The target is a cytosolic bacterial protein: MGIFTRFKKQIETSDQNTDDSLKTHYYKATFNQLFQSVEKIFHDDADCQVITVSKDHGEIAVEVKKPIPCFLIITVVSVKSMETAVDFNISSEKFSLVGINPVLKTRITAYYKRIGQLHNLIGIKKNS

The starting binder is a nanobody, numbered sequentially along its chain: QVQLQESGGGLVQAGGSLRLSCAASGSNFEIIVMGWYRQAPGKLRELVAAISRDGRTNYADSVKGRFTISRDNAKNTVYLQMNSLKAEDTAVYYCNAIAKRNSKYSFYWGQGTQVTVSS

Structure prediction before any mutation:
Amino acid sequence: MGIFTRFKKQIETSDQNTDDSLKTHYYKATFNQLFQSVEKIFHDDADCQVITVSKDHGEIAVEVKKPIPCFLIITVVSVKSMETAVDFNISSEKFSLVGINPVLKTRITAYYKRIGQLHNLIGIKKNS
Amino acid sequence: QVQLQESGGGLVQAGGSLRLSCAASGSNFEIIVMGWYRQAPGKLRELVAAISRDGRTNYADSVKGRFTISRDNAKNTVYLQMNSLKAEDTAVYYCNAIAKRNSKYSFYWGQGTQVTVSS
């Protein structure tokens, strides 16, 4: 386990990400509505196993088993009563010489799309 | 950096009990999830039980009602109480932790502890 930590591939979303597709997405929903929807998305996904949830901290921990095994943390944060943010942190223990990073990015953008099918996207924050 | 140290494994007769412990050590981290996975020879590693920092638990169906996971946040230690042990519980048990530091998440594994259930 120790030797593999230095070769992990990891992507996180944030308002400061230079790639707009990996910026924090903000939705017109309450915290409870968005957290419930995100939890259901991952419980219903046959390729995923929800490890635990921490609703008090807006955290959902997921093991993604296919196509490339990875661990996923989803963070749901209330900004105000009808504005709630979603962030992802995804990492793989396995190596892919062909392009692990684009696979992880594609999964994040697909998850944001699924959320957008349930809740209206307000947007992302543009850097000044 | 987080280091995980398991203890409590061993040989036990079917129907018996064991308690596993896993202590996380290191500095400047918050443990958001701790849990146990197991791997028997020739099988894939599987989730046994996990507990979040606010106490939510998840158990594999095969251990529900027999195993109890608990957590001491002050000591960054997770416990797995294993009752009514069966031969099919024989495996190496690995502690797992997900830690947060400065908005970054990291995943850690222990070295494993053997549990052997004899008939």

Every structure and every effect on binding described here is a computed prediction rather than a measurement.

## Round 1: positions 53 and 105

Does changing the binder's arginine 53 to methionine and tyrosine 105 to alanine weaken the interaction? Yes, it is predicted to weaken sharply. Arg53, in CDR2, lies against target His57 and forms a salt bridge with Glu59. Tyr105, in CDR3, hydrogen-bonds to that glutamate and rests on target Ile73 and Asn89. With the charge and the ring gone, no reliable bound arrangement emerges, though neither mutation can be blamed alone.

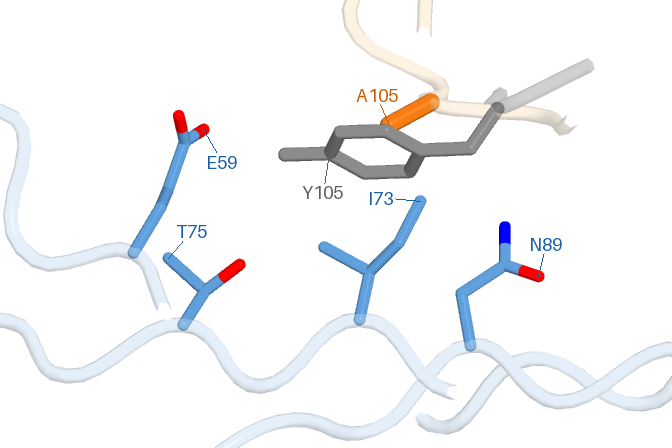
Tyrosine 105 to alanine near target Glu59, Ile73 and Asn89, with the old side chain gray, the new one orange and target residues blue. Each close-up shows one of several predicted models, with close polar atoms joined by dashes; the text goes by what most predictions agree on, which may be fewer bonds.

## Round 2: positions 29 and 54

Would you keep or drop a variant with phenylalanine 29 to tyrosine and aspartate 54 to tyrosine? Keep it; predicted binding improves, and it becomes the current lead. Position 29, in CDR1, makes no lasting contact either way. In CDR2, Asp54 hydrogen-bonds to the target but sits close to the like charge of target Asp56. Tyr54 instead lies against target Ser54, His57 and Glu59, and the binder shifts. Trading repulsion for a broad contact plausibly helps, although this round cannot separate the two mutations.

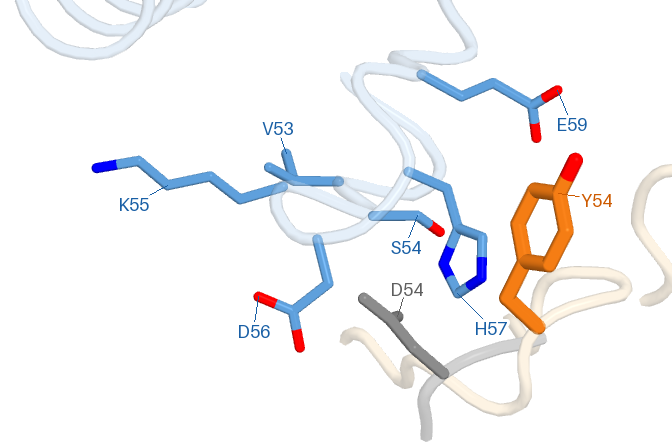
Aspartate 54 to tyrosine near target Ser54, Asp56, His57 and Glu59.

## Round 3: position 54

Is tyrosine 54 to asparagine harmful or helpful to the complex? Harmful, by prediction. Asparagine hydrogen-bonds to target Asp56 but gives up the ring's contacts with Ser54, His57 and Glu59, and the binder moves. Being uncharged is apparently not enough here.

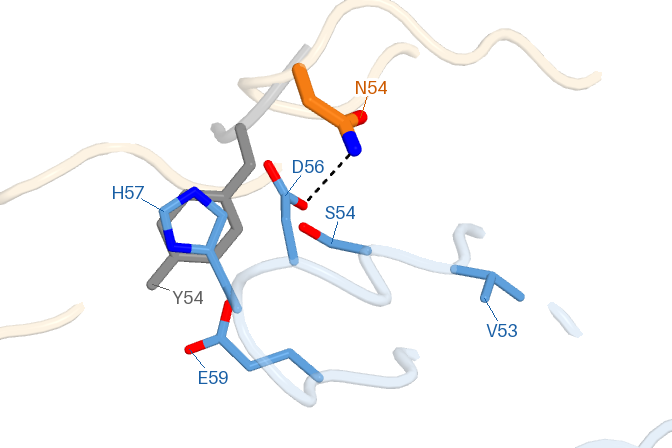
Tyrosine 54 to asparagine near target Ser54, Asp56, His57 and Glu59.

## Round 4: positions 54 and 104

Is binding impaired by tyrosine 54 to arginine with lysine 104 to threonine? Yes, modelled binding is impaired. Arg54 forms a salt bridge with target Asp56 and still touches His57, but leaves Ser54 and Glu59. In CDR3, Lys104 rests on target Gln10, which threonine only grazes. Either loss could matter, and the new charge pair does not rescue the variant.

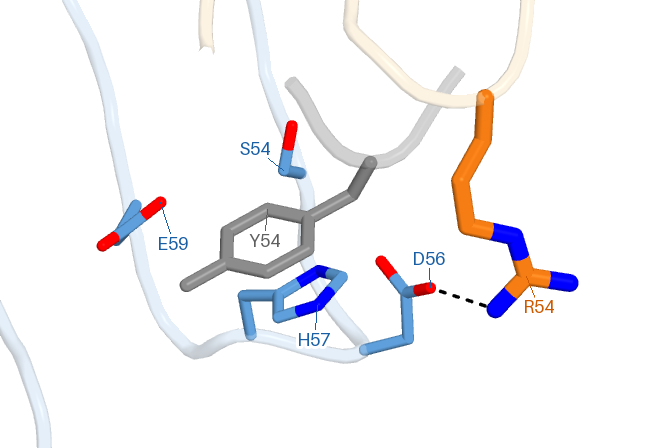
Tyrosine 54 to arginine near target Asp56, His57 and Glu59.

## Round 5: positions 58 and 107

Do asparagine 58 to valine and phenylalanine 107 to tyrosine make the binder stickier? No, it is predicted to be far less sticky. Asn58, in CDR2, hydrogen-bonds to the backbone of target Val50 and Ile51. Valine leans on Gln49 and Ile51, but its side chain cannot form such bonds. In CDR3, Tyr107 keeps the contact with target Phe71 and adds a hydrogen bond to Asn89 as the binder shifts. The lost backbone bonds are a plausible cause, but neither mutation is tested alone.

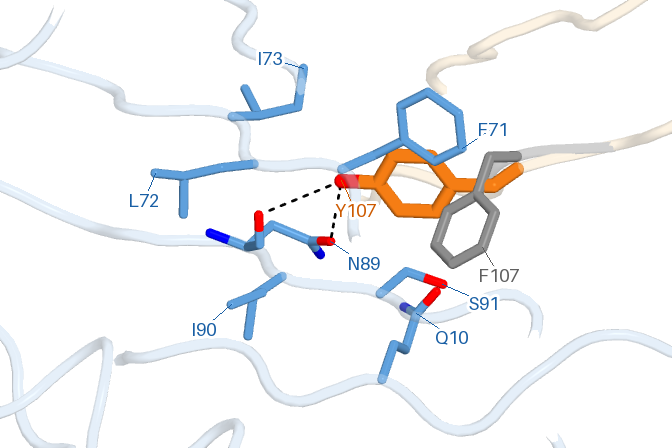
Phenylalanine 107 to tyrosine near target Phe71, Asn89 and Ser91, with the old binder laid onto the new pose.

## Round 6: position 103

Would serine 103 to asparagine strengthen the grip? No, computed binding stays roughly where it was, and the current lead stands. Ser103, in CDR3, has a backbone hydrogen bond with target Asn89, whereas asparagine merely brushes Gln10 and Glu12. That bond seems dispensable.

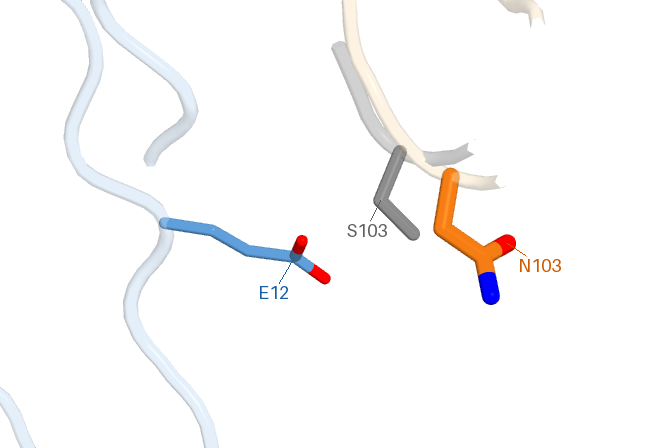
Serine 103 to asparagine near target Glu12.

## Round 7: position 56

Does arginine 56 to serine weaken the interaction? No, the predicted interaction tightens, and this variant becomes the current lead. Arg56, in CDR2, lies over target Val53 and Ser54 and forms a salt bridge with target Asp56. Serine instead hydrogen-bonds to the Val53 backbone and to Ser54. Close bonds from a short side chain may be worth more than a charge pair on a long, flexible one.

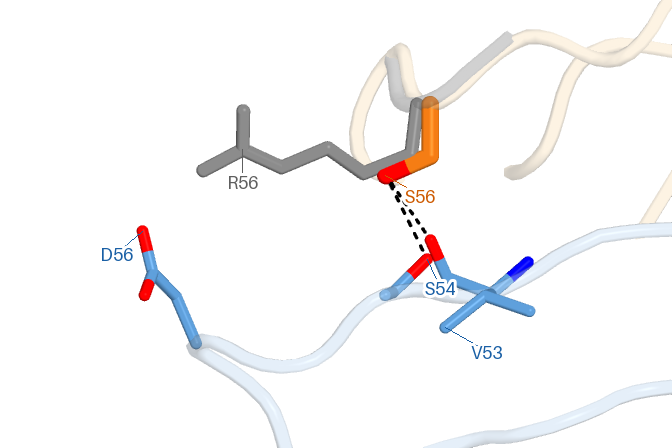
Arginine 56 to serine near target Val53, Ser54 and Asp56.

## Round 8: position 107

Would you keep or drop the phenylalanine 107 to methionine variant? Keep it; modelled binding improves, so this is now the current lead. Phe107 touches target Phe71, Ser91, Ser92 and Glu93, while methionine touches only Phe71. Meanwhile, the binder's Tyr105 also reaches Phe71, and its framework Tyr37 gains a hydrogen bond to target Glu63. A flexible, nonpolar side chain may let its neighbours settle better.

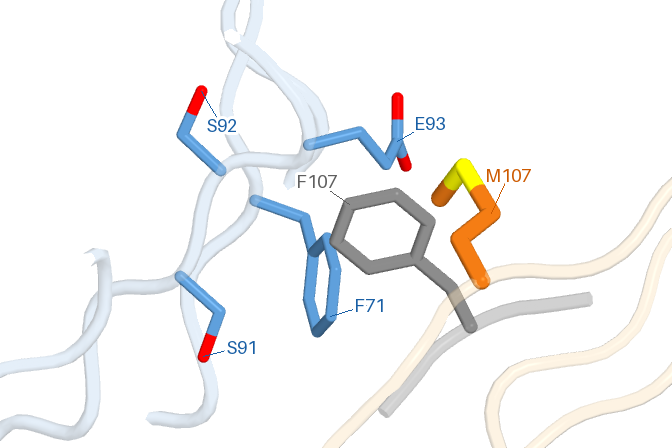
Phenylalanine 107 to methionine near target Phe71, Ser91, Ser92 and Glu93.

## Round 9: position 54

Is tyrosine 54 to glycine harmful or helpful? The prediction says very harmful. With no side chain, glycine hardly meets the target surface that the ring covers. The binder's Ser52 and Ser56 also lose their hydrogen bonds to target Ser54, suggesting that the ring steadies the surrounding loop.

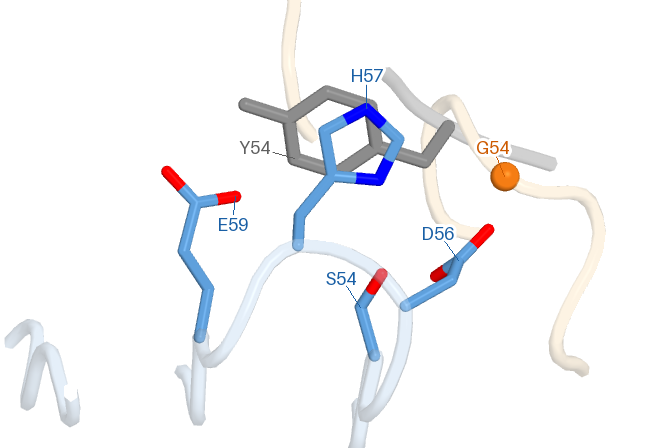
Tyrosine 54 to glycine near target Ser54, His57 and Glu59.

## Round 10: position 52

Is binding impaired by serine 52 to aspartate? No, it is expected to be preserved, and the current lead stays. Like serine, this CDR2 aspartate rests on target Thr52 and hydrogen-bonds to Ser54. It brings a negative charge near target Glu59, but with no evident net cost.

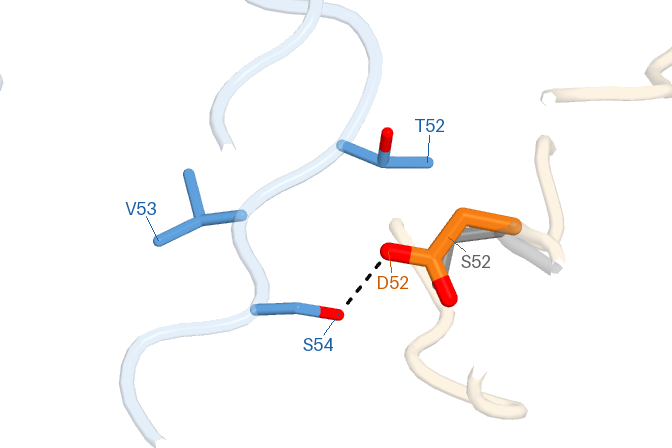
Serine 52 to aspartate near target Thr52 and Ser54.

## Round 11: position 105

Does tyrosine 105 to phenylalanine make the binder stickier? No, it is less sticky in the prediction. The ring stays on target Ile73 and Asn89 but leaves Phe71, and its backbone hydrogen bond moves from Gln10 to Ser91. The binder's Ile98 also loses Phe71 and Ile73. Removing the hydroxyl seems to unsettle CDR3, though the contacts do not show why.

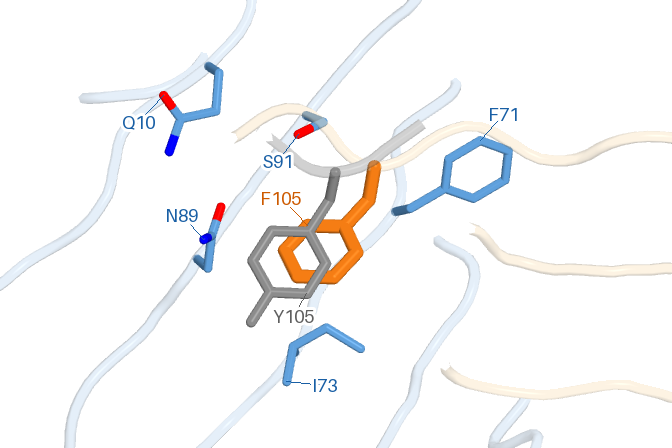
Tyrosine 105 to phenylalanine near target Gln10, Phe71, Ile73 and Asn89.

## Round 12: position 54

Would tyrosine 54 to serine strengthen the grip? No, the computed grip is much weaker. Serine only skims target Ser54 and Asp56, and the binder's Ser52 and Ser56 again lose their bonds to target Ser54. A hydroxyl without the ring apparently cannot do the job.

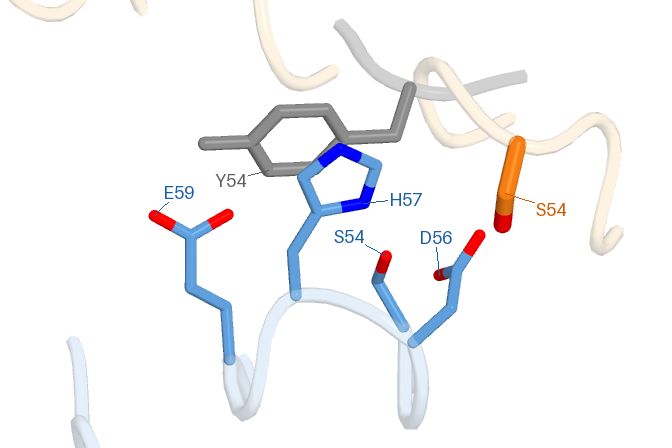
Tyrosine 54 to serine near target Ser54, Asp56, His57 and Glu59.

## Round 13: position 33

Does valine 33 to histidine weaken the interaction? Yes, the predicted weakening is large. Val33, in CDR1, makes only glancing contact. Histidine hydrogen-bonds to target Thr52 and presses on Ala61, but the binder's Tyr37 loses target Glu63, Ile98 loses Ile73, and Tyr105 loses Gln10. The larger side chain may gain local contacts by displacing more useful ones.

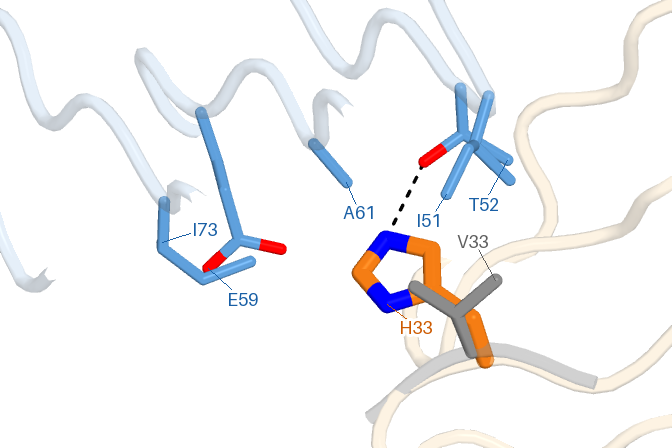
Valine 33 to histidine near target Ile51, Thr52 and Ala61.

## Round 14: positions 56 and 107

Would you keep or drop serine 56 to arginine combined with methionine 107 to leucine? Drop it; predicted binding suffers. Arginine regains the salt bridge with target Asp56 at the expense of serine's hydrogen bonds. Leucine stays on target Phe71 and also touches Glu93. The result agrees with round 7, but leucine's own effect remains unknown.

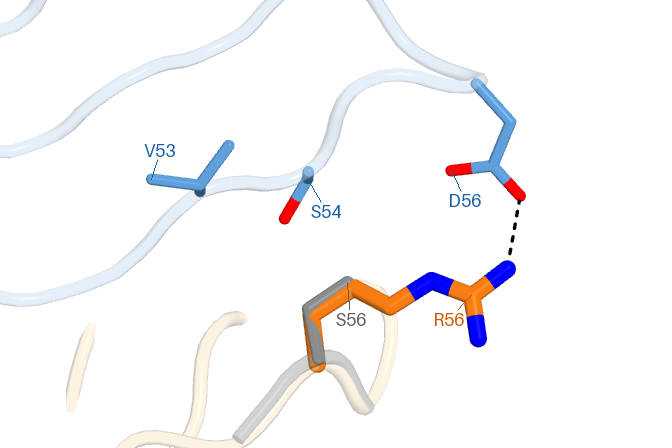
Serine 56 to arginine near target Val53, Ser54 and Asp56.

## Round 15: position 54

Is tyrosine 54 to aspartate harmful or helpful? Strongly harmful, as modelled. Aspartate hydrogen-bonds to target Ser54, but it gives up His57 and Glu59 and again sits near the negative Asp56. This lone reversal supports position 54 as the source of the gain in round 2.

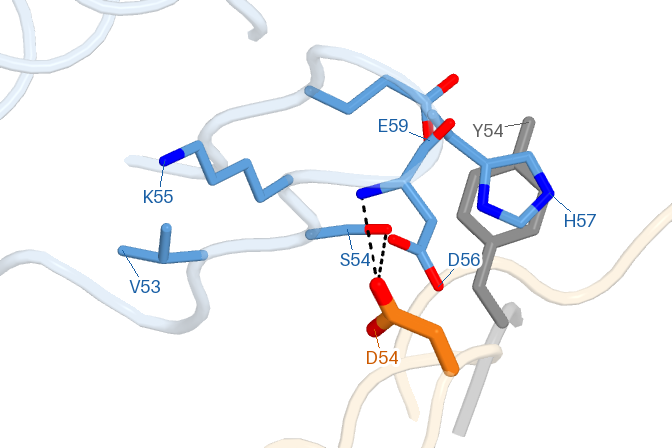
Tyrosine 54 to aspartate near target Ser54, Asp56, His57 and Glu59.

## What the target wants

The best design is the one from round 8, predicted to bind far better than the start through a confidently modelled interface. It carries phenylalanine 29 to tyrosine, aspartate 54 to tyrosine, arginine 56 to serine and phenylalanine 107 to methionine.

Its sequence is: QVQLQESGGGLVQAGGSLRLSCAASGSNYEIIVMGWYRQAPGKLRELVAAISRYGSTNYADSVKGRFTISRDNAKNTVYLQMNSLKAEDTAVYYCNAIAKRNSKYSMYWGQGTQVTVSS

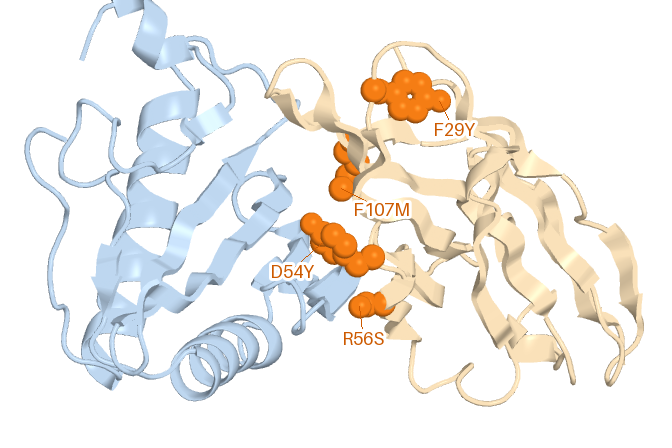
The whole final complex, with the target pale blue, the binder pale orange and the side chains that differ from the start as orange spheres.

In CDR2, the predictions favor tyrosine at 54, spread over target Ser54, His57 and Glu59, and a short hydrogen-bonding serine at 56. Position 52 accepts serine or aspartate. Arg53 pairs with target Glu59, and Asn58 bonds to the target's backbone. Both look worth retaining, though neither is changed alone.

In CDR3, they favor tyrosine at 105 and flexible, nonpolar methionine at 107. Together with Ile98, these cover the target's hydrophobic Phe71 and Ile73. Framework Tyr37 and Arg45 add polar contacts with target Glu63.

The predictions argue against small or acidic residues at binder position 54, arginine at 56, phenylalanine at 105 and histidine at 33. They also discourage trading a close fit for a salt bridge with target Asp56.